Designing a helical minibinder for the serine-protein kinase RsbW

The binder covers a mostly helical surface of RsbW from Bacillota, where exposed hydrophobic side chains lie among aspartates and glutamates. Every structure and binding effect described here is a computer prediction, not a measurement.

Target sequence: MCDPLIQLIVPADQSMMLVIRLATAGALARAQLTVDAIDDLKMAVEEACTLMISQECPPTKLYLEFFRRESAMDIHVHGEPGAVCVCGMDEGELDVVCAILNALSDAAEIDFADGRIRNILLTKDLSR

Starting binder: NRRRRAFIRRFKRRARRLLAKLRRRGPPSAEIDALAALLDDGDDDNFDEAADLFIIVVNKYFKR

The two are predicted to dock like this:
């Protein structure tokens, strides 16, 4: 298993969003991305975190893990191991969030099962 | 319900920001203008219509 470039573990709270945005900017600082592309990905990460925090029974902590590949960055957003399932989103709501995330990254995958989001994977191509 | 209303309002805020980015990047579009009208309407009951059009717009202009 590859080690992440950055692992950030924060309380699952909106007050942490500045730290999250700064960590995302830091992870991308050595990539040859435009300012606009970095801004888009920061917004995607913020949306993913907001989604996790806004679940009916949210996790206590958010885990953000940044993995650098040769020409891509993978970002995983999830709660603590064993976080309790949260019900409250219908398929239409999930489709909208997925569309937002895919607009702001090169690929997004929401791992939704048993009424909860277990992981959000964002991928950004760094060759652009 | 309260959770749903909060979600819709957050969605509309995010969608408006994305729409502003689209308007700066490309030519005007009737679809983008129609979506803007739905997002600016204070009627939370239009969520299904706004969401459907939002997905169409994003797929057409972001995921080409």
């Amino acid at each position: 298993m590859c080690d992440p470039l950055i692992q950030l573990i924060v309380p699952a709270d909106q007050s942490m969003m500045l730290v999250i945005r700064l960590a995302t900017a830091g992870a991308l600082a050595r990539a040859q991305l435009t300012v606009d592309a970095i801004d888009d990905l920061k917004m995607a990460v913020e949306e993913a975190c907001t989604l996790m925090i806004s679940q009916e029974c949210p996790p206590t902590k958010l885990y953000l893990e940044f993995f650098r590949r040769e020409s891509a960055m993978d970002i995983h957003v999830h709660g603590e191991p064993g976080a309790v399932c949260v019900c409250g989103m219908d398929e239409g709501e999930l489709d909208v969030v997925c569309a937002i995330l895919n607009a702001l990254s090169d690929a997004a995958e929401i791992d939704f099962a048993d009424g909860r989001i277990r992981n959000i994977l964002l991928t950004k191509d760094l060759s652009r | 319900n309260r959770r749903r209303r909060a979600f819709i309002r957050r969605f509309k805020r995010r969608a408006r920001r994305l729409l502003a980015k689209l308007r700066r990047r490309g030519p005007p579009s009737a679809e983008i203008d129609a979506l803007a009208a739905l997002l600016d309407d204070g009627d939370d009951d239009n969520f299904d219509e706004a969401a459907d059009l939002f997905i169409i717009v994003v797929n057409k202009y972001f995921k080409r």

The binder meets this surface mainly through its first and third helices. All edits are to the binder, and each mutant is built from and compared with the best design so far, initially the starting one.

1. Q: What do Phe11Tyr, Arg14Asn, Leu18Tyr and Arg25Gln do together? A: Predicted affinity is far lower. No reliable pose emerges, so the new contacts are unknown. Binder Phe11 and Leu18 originally cover target Val96, Ile100 and Leu104, a greasy patch that may suit tyrosine hydroxyls poorly.

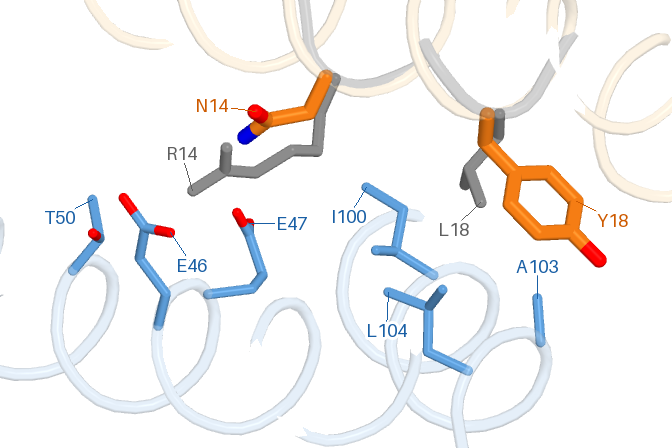
Arg14Asn and Leu18Tyr, laid onto the earlier pose near target Glu47, Ile100 and Leu104, with old side chains gray, new ones orange and target residues blue. Only one of the repeated predictions is pictured each time, with dashes for its possible hydrogen bonds; the discussion ignores those that don't recur across predictions.

2. Q: How does a mutant with Arg3Asn, Phe7Trp, Arg17Met and Phe54Arg fare? A: It is a much poorer predicted binder, and its placement is uncertain. Binder Phe54 normally rests against target Ala99 and Ile100, where burying a charge would plausibly be costly.

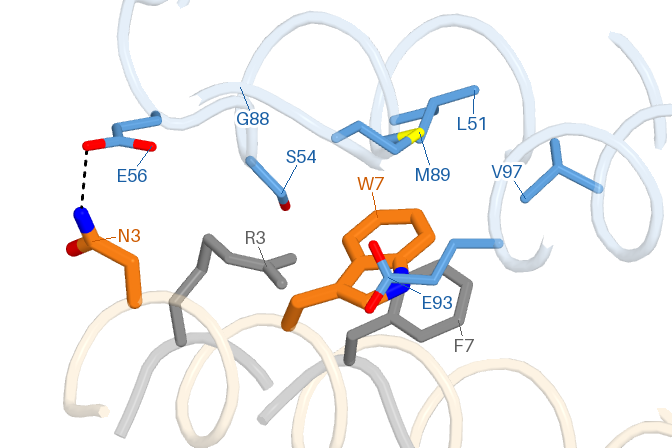
Phe7Trp and Arg3Asn near target Met89, Glu93 and Val97.

3. Q: What follows from Arg4Leu, Lys21Ile, Arg25Lys and Lys63Arg? A: They are predicted to diminish binding sharply, leaving no dependable pose. Hydrocarbon side chains cannot replace the salt bridges from binder Arg4 to target Asp90 and Glu93, or from binder Lys21 to target Asp36 and Asp40.

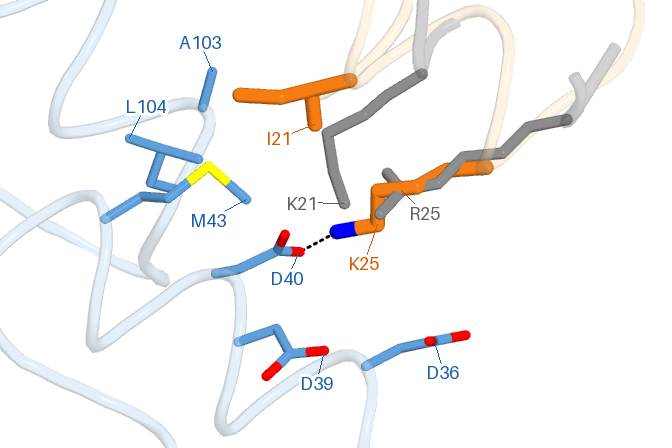
Lys21Ile and Arg25Lys near target Asp36, Asp39 and Asp40.

4. Q: What about Phe7Trp with Lys21Arg? A: The pair is predicted to be strongly deleterious. The tryptophan adds contact with target Val96, but the arginine bridges only to target Asp40, and binder Arg3 loses target Glu93. Keeping aromatic character and charge seems insufficient when the shapes change.

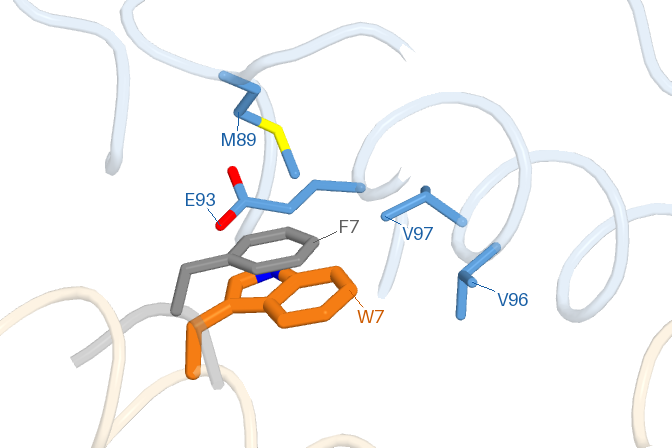
Phe7Trp beside target Met89, Glu93, Val96 and Val97.

5. Q: How do Arg3Met and Leu18Ile affect the design? A: They are predicted to be roughly neutral and are not kept. The methionine gives up the bridge to target Glu93, while the isoleucine retains target Ile100 and Leu104 and adds Ala103. Either both edits are tolerated or their effects cancel.

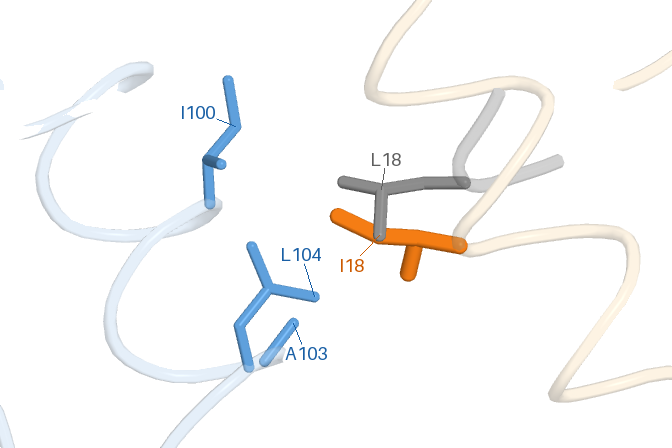
Leu18Ile beside target Ile100, Ala103 and Leu104.

6. Q: And Arg3Tyr with Ile55Phe? A: This is expected to be a much weaker binder. The tyrosine only grazes the target, and the phenylalanine trades target Asp95 and Val96 for Ala99. Since the previous mutant tolerates losing binder Arg3, the fault may lie in fitting these bulky rings.

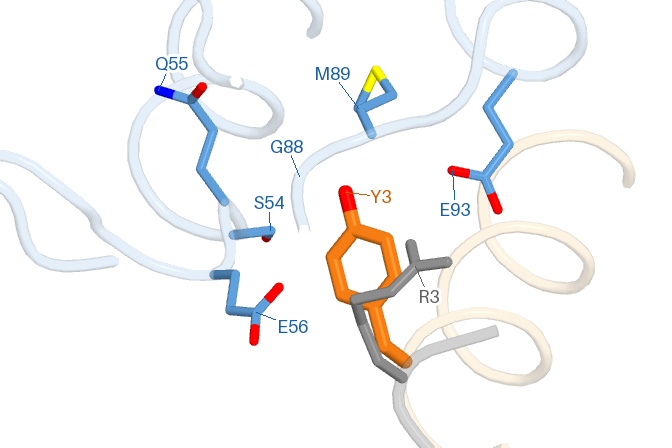
Arg3Tyr near target Ser54, Glu56, Met89 and Glu93.

7. Q: What is the effect of Leu18Ala and Phe47His? A: Predicted affinity is much lower. The alanine no longer reaches target Ile100 and Leu104, the histidine lets go of target Glu93 and Val96, and binder Arg4 loses its salt bridges. Less hydrophobic cover may loosen the whole interface.

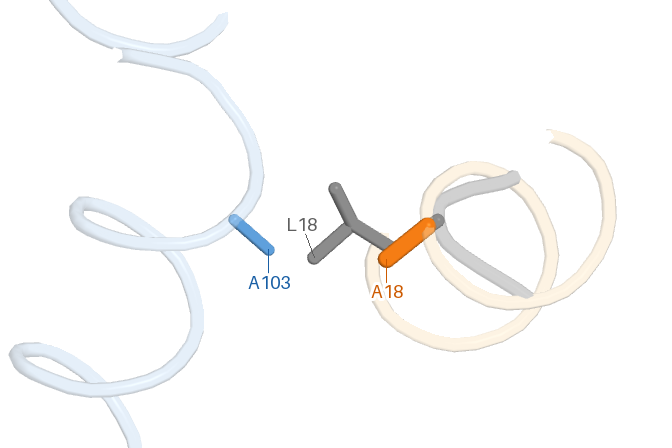
Leu18Ala near target Ala103, with the old binder laid onto the new pose.

8. Q: How do Phe7Tyr, Arg14Asn, Ile55Leu and Lys63Pro perform? A: The mutant is a poorer predicted binder. The tyrosine hydrogen-bonds to the backbone of target Glu93 but leaves Met89, and the asparagine swaps a salt bridge to target Glu47 for a hydrogen bond. Binder Arg3 and Arg4 lose bridges to target Glu93 and Asp90 respectively, which new contacts apparently fail to offset.

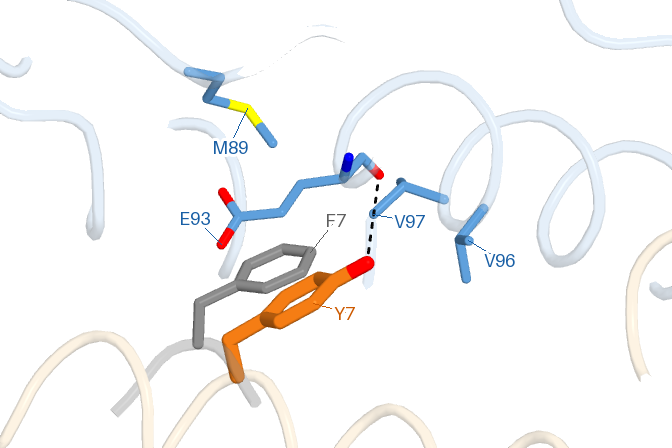
Phe7Tyr beside target Met89, Glu93, Val96 and Val97.

9. Q: What happens with Arg3Asn, Phe7His, Arg17Val and Lys21Leu? A: They are predicted to diminish binding greatly, and the pose cannot be trusted. The binder's first helix sheds positive charges that faced an acidic surface, along with a hydrophobic ring; either loss could matter.

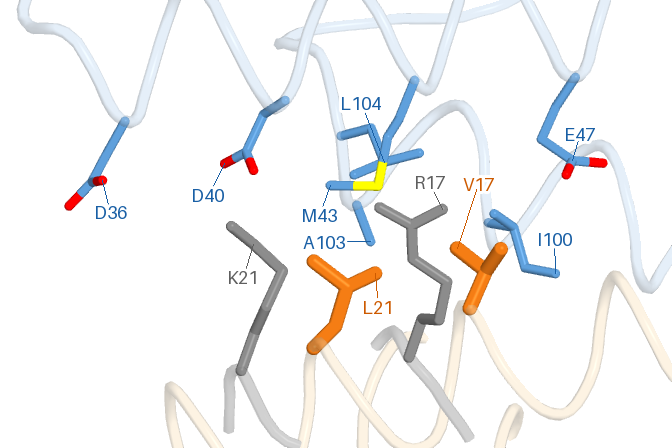
Lys21Leu and Arg17Val near target Asp36, Asp40 and Met43.

10. Q: What do Arg17Tyr and Arg64Lys bring? A: Predicted affinity is higher, making this the best design so far. Like the arginine, binder Tyr17 touches target Met43, but it also reaches Leu104 and hydrogen-bonds to Asp40. A ring with a polar tip suits this mixed surface and probably explains the gain, as binder position 64 makes no lasting contact before or after.

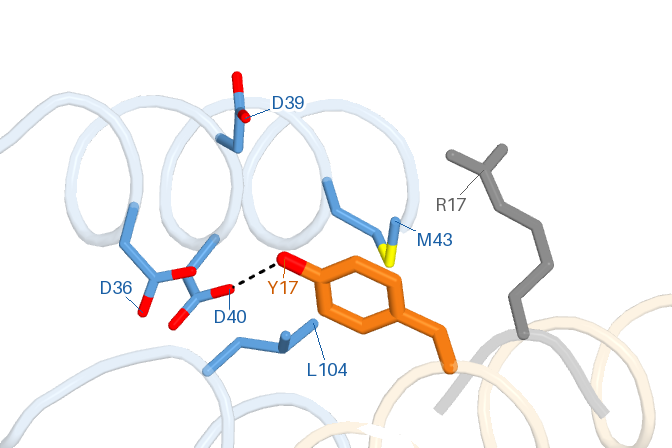
Arg17Tyr beside target Asp40, Met43 and Leu104.

11. Q: What comes of Arg4Tyr, Phe7Asp, Arg10Ala and Phe62Tyr? A: A much weaker binder is expected. The aspartate and alanine lose steady contact with the target, and binder Tyr4 touches target Glu93 without the former salt bridges. A carboxylate is probably unwelcome in this acidic and hydrophobic neighbourhood.

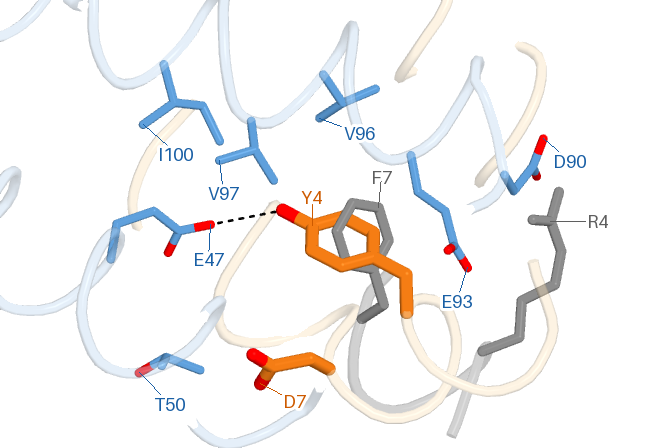
Arg4Tyr and Phe7Asp near target Asp90, Glu93 and Val97.

12. Q: How does the design respond to Arg10Leu, Arg14Tyr, Lys21Ala and Phe47Leu? A: Predicted affinity is far lower, with no credible pose. The edits remove binder Arg14, which bridges to target Glu46 and Glu47, and binder Lys21, which bridges to target Asp36 and Asp40. Poorer charge matching is a likely contributor.

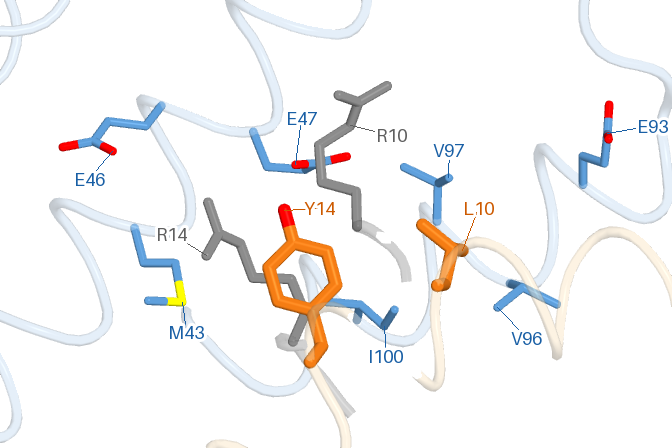
Arg14Tyr and Arg10Leu near target Met43, Glu46 and Glu47.

13. Q: What about Arg13Gly, Arg14Asn, Pro28Ser and Val58Ala? A: The set is predicted to be beneficial and is carried forward. The asparagine gives up salt bridges but hydrogen-bonds to target Glu47 and still touches Ile100, while the alanine withdraws from target Ala99 and Ala103. Binder Arg3 gains target Gly88 and Met89, and binder Phe7 gains target Leu51, suggesting slightly different seating. No edit can be credited alone, and Arg14Asn also appears in mutants 1 and 8.

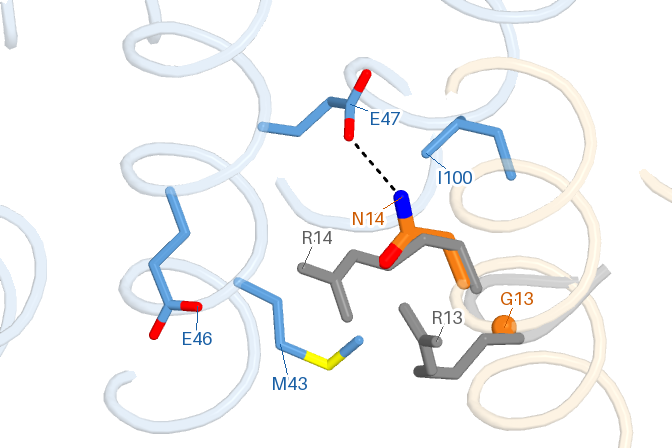
Arg14Asn and Arg13Gly near target Met43, Glu46, Glu47 and Ile100.

14. Q: What do Arg4Phe, Phe7Met, Glu31Asp and Asn59Asp change? A: They are predicted to be highly deleterious. Binder position 4 loses its salt bridges, and the methionine keeps only target Glu93, abandoning Leu51, Met89, Val96 and Val97. A flexible chain seems to fill this site less well than a ring. Neither aspartate engages the target.

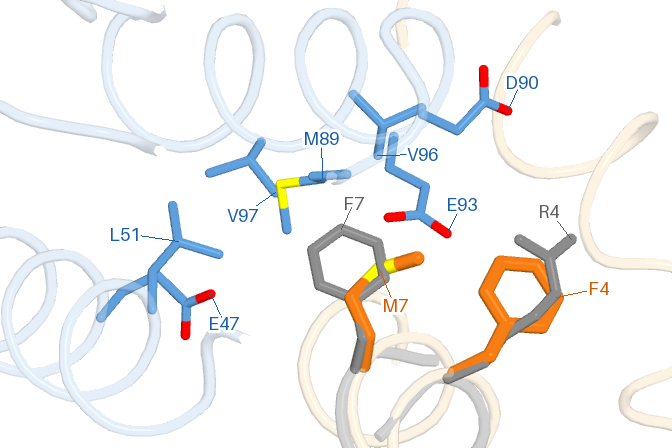
Phe7Met and Arg4Phe near target Leu51, Met89, Asp90 and Glu93.

15. Q: How do Leu18Phe and Phe62Gln fare? A: The result is a far poorer predicted binder. The new phenylalanine keeps target Ala103 but loses Leu104, and the glutamine merely brushes target Asn102 and Ala103. Distant binder Arg3 changes partners too, hinting at a shifted helix.

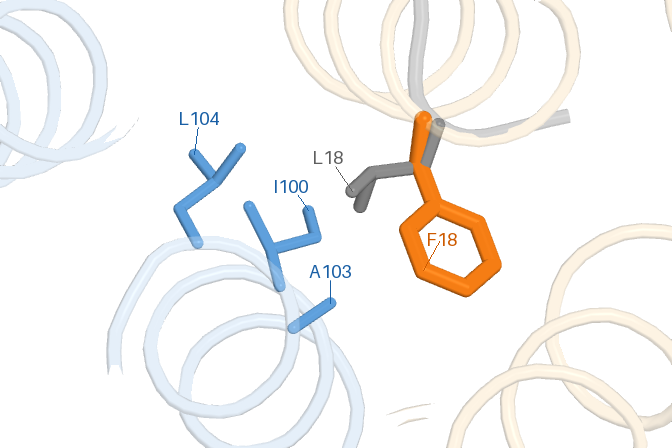
Leu18Phe beside target Ile100, Ala103 and Leu104.

16. Q: And Arg3His, Arg4Ile, Phe11Tyr and Phe62Leu? A: Predicted affinity is much lower. Binder positions 11 and 62 keep their partners, but positions 3 and 4 lose their hold on target Gly88, Met89, Asp90 and Glu93, the likelier cause. Binder Lys64 also nears the like-charged target Lys124.

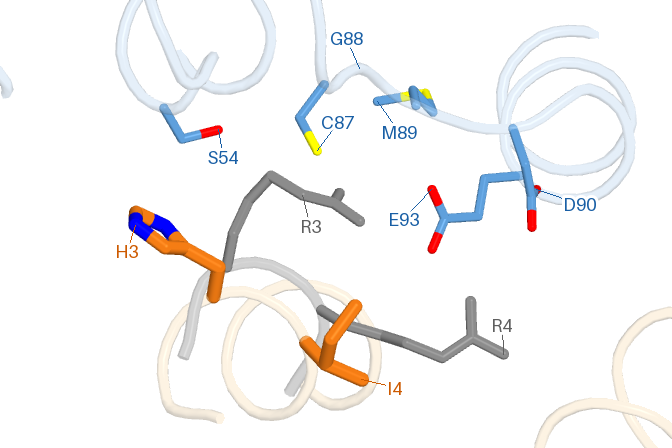
Arg3His and Arg4Ile near target Gly88, Met89, Asp90 and Glu93.

17. Q: What results from Ala51Phe with Ile55Val? A: The pair is predicted to diminish binding substantially. The phenylalanine adds target Ala99 to its Val96 contact, but the shorter valine loses target Asp95 and Val96. Binder Arg4 also loses target Asp90, so the added bulk may lever the binder out of position.

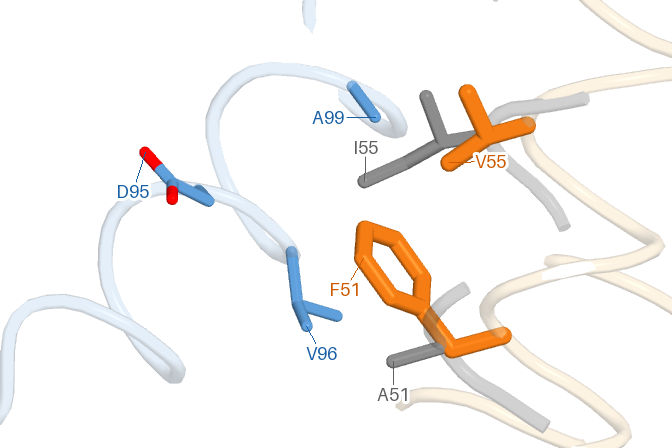
Ala51Phe and Ile55Val beside target Asp95, Val96 and Ala99.

18. Q: What do Ala15Leu and Lys64Val do? A: This mutant is expected to be a far weaker binder. The leucine meets target Ile100 more fully, but the valine drops the contact that binder Lys64 now makes with target Asp106, and binder Arg3 leaves target Gly88 and Met89. These changes do not clearly explain so large a loss.

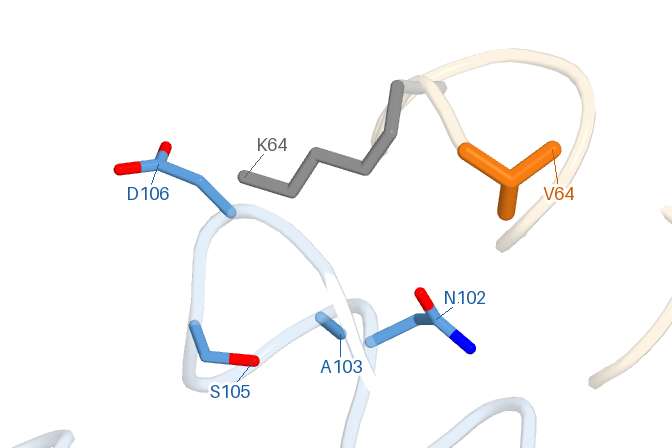
Lys64Val near target Asn102, Ala103 and Asp106.

19. Q: What is the outcome of Arg10Gln with Phe54Asn? A: Predicted affinity is far lower, and the pose is unresolved. Binder Arg10 had bridged to target Glu47, and binder Phe54 had covered target Val96, Ala99 and Ile100. Neutral amides supply neither that charge nor that hydrophobic surface.

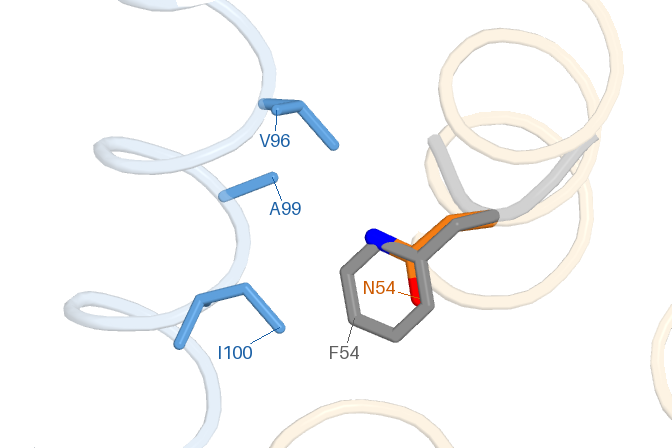
Phe54Asn, laid onto the earlier pose beside target Val96, Ala99 and Ile100.

The best design overall is mutant 13, which carries Arg13Gly, Arg14Asn, Arg17Tyr, Pro28Ser, Val58Ala and Arg64Lys. It is a far better predicted binder than the start, with a confidently modelled interface.

Final binder: NRRRRAFIRRFKGNARYLLAKLRRRGPSSAEIDALAALLDDGDDDNFDEAADLFIIVANKYFKK

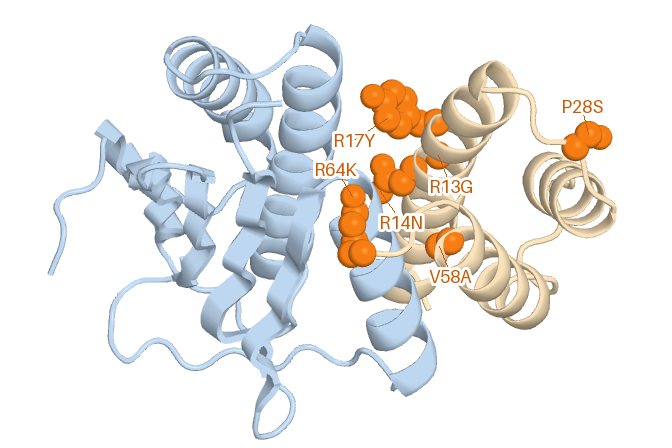
The final complex, with the target pale blue, the binder pale orange and side chains that differ from the start as orange spheres.

What does this target want? Because edits always come in groups, individual preferences are inferences. The predictions favor a hydrophobic centre, with binder Phe7, Phe11, Phe47, Phe54 and Ile55 around target Val96 and its neighbours, Phe62 against target Ala103, and leucine or perhaps isoleucine at binder position 18 against target Leu104.

Around that centre, they favor binder Arg4 facing target Asp90 and Glu93, Arg10 facing target Glu47, and Lys21 facing target Asp36 and Asp40. Binder Arg3 joins in but appears more replaceable. Tyrosine suits binder position 17, between target Asp40 and Met43, and asparagine can serve at position 14.

The predictions argue against stripping the charge from binder positions 4, 10 and 21, putting small or polar residues in the hydrophobic centre, and adding bulk at binder positions 7, 15, 18, 51 or 55.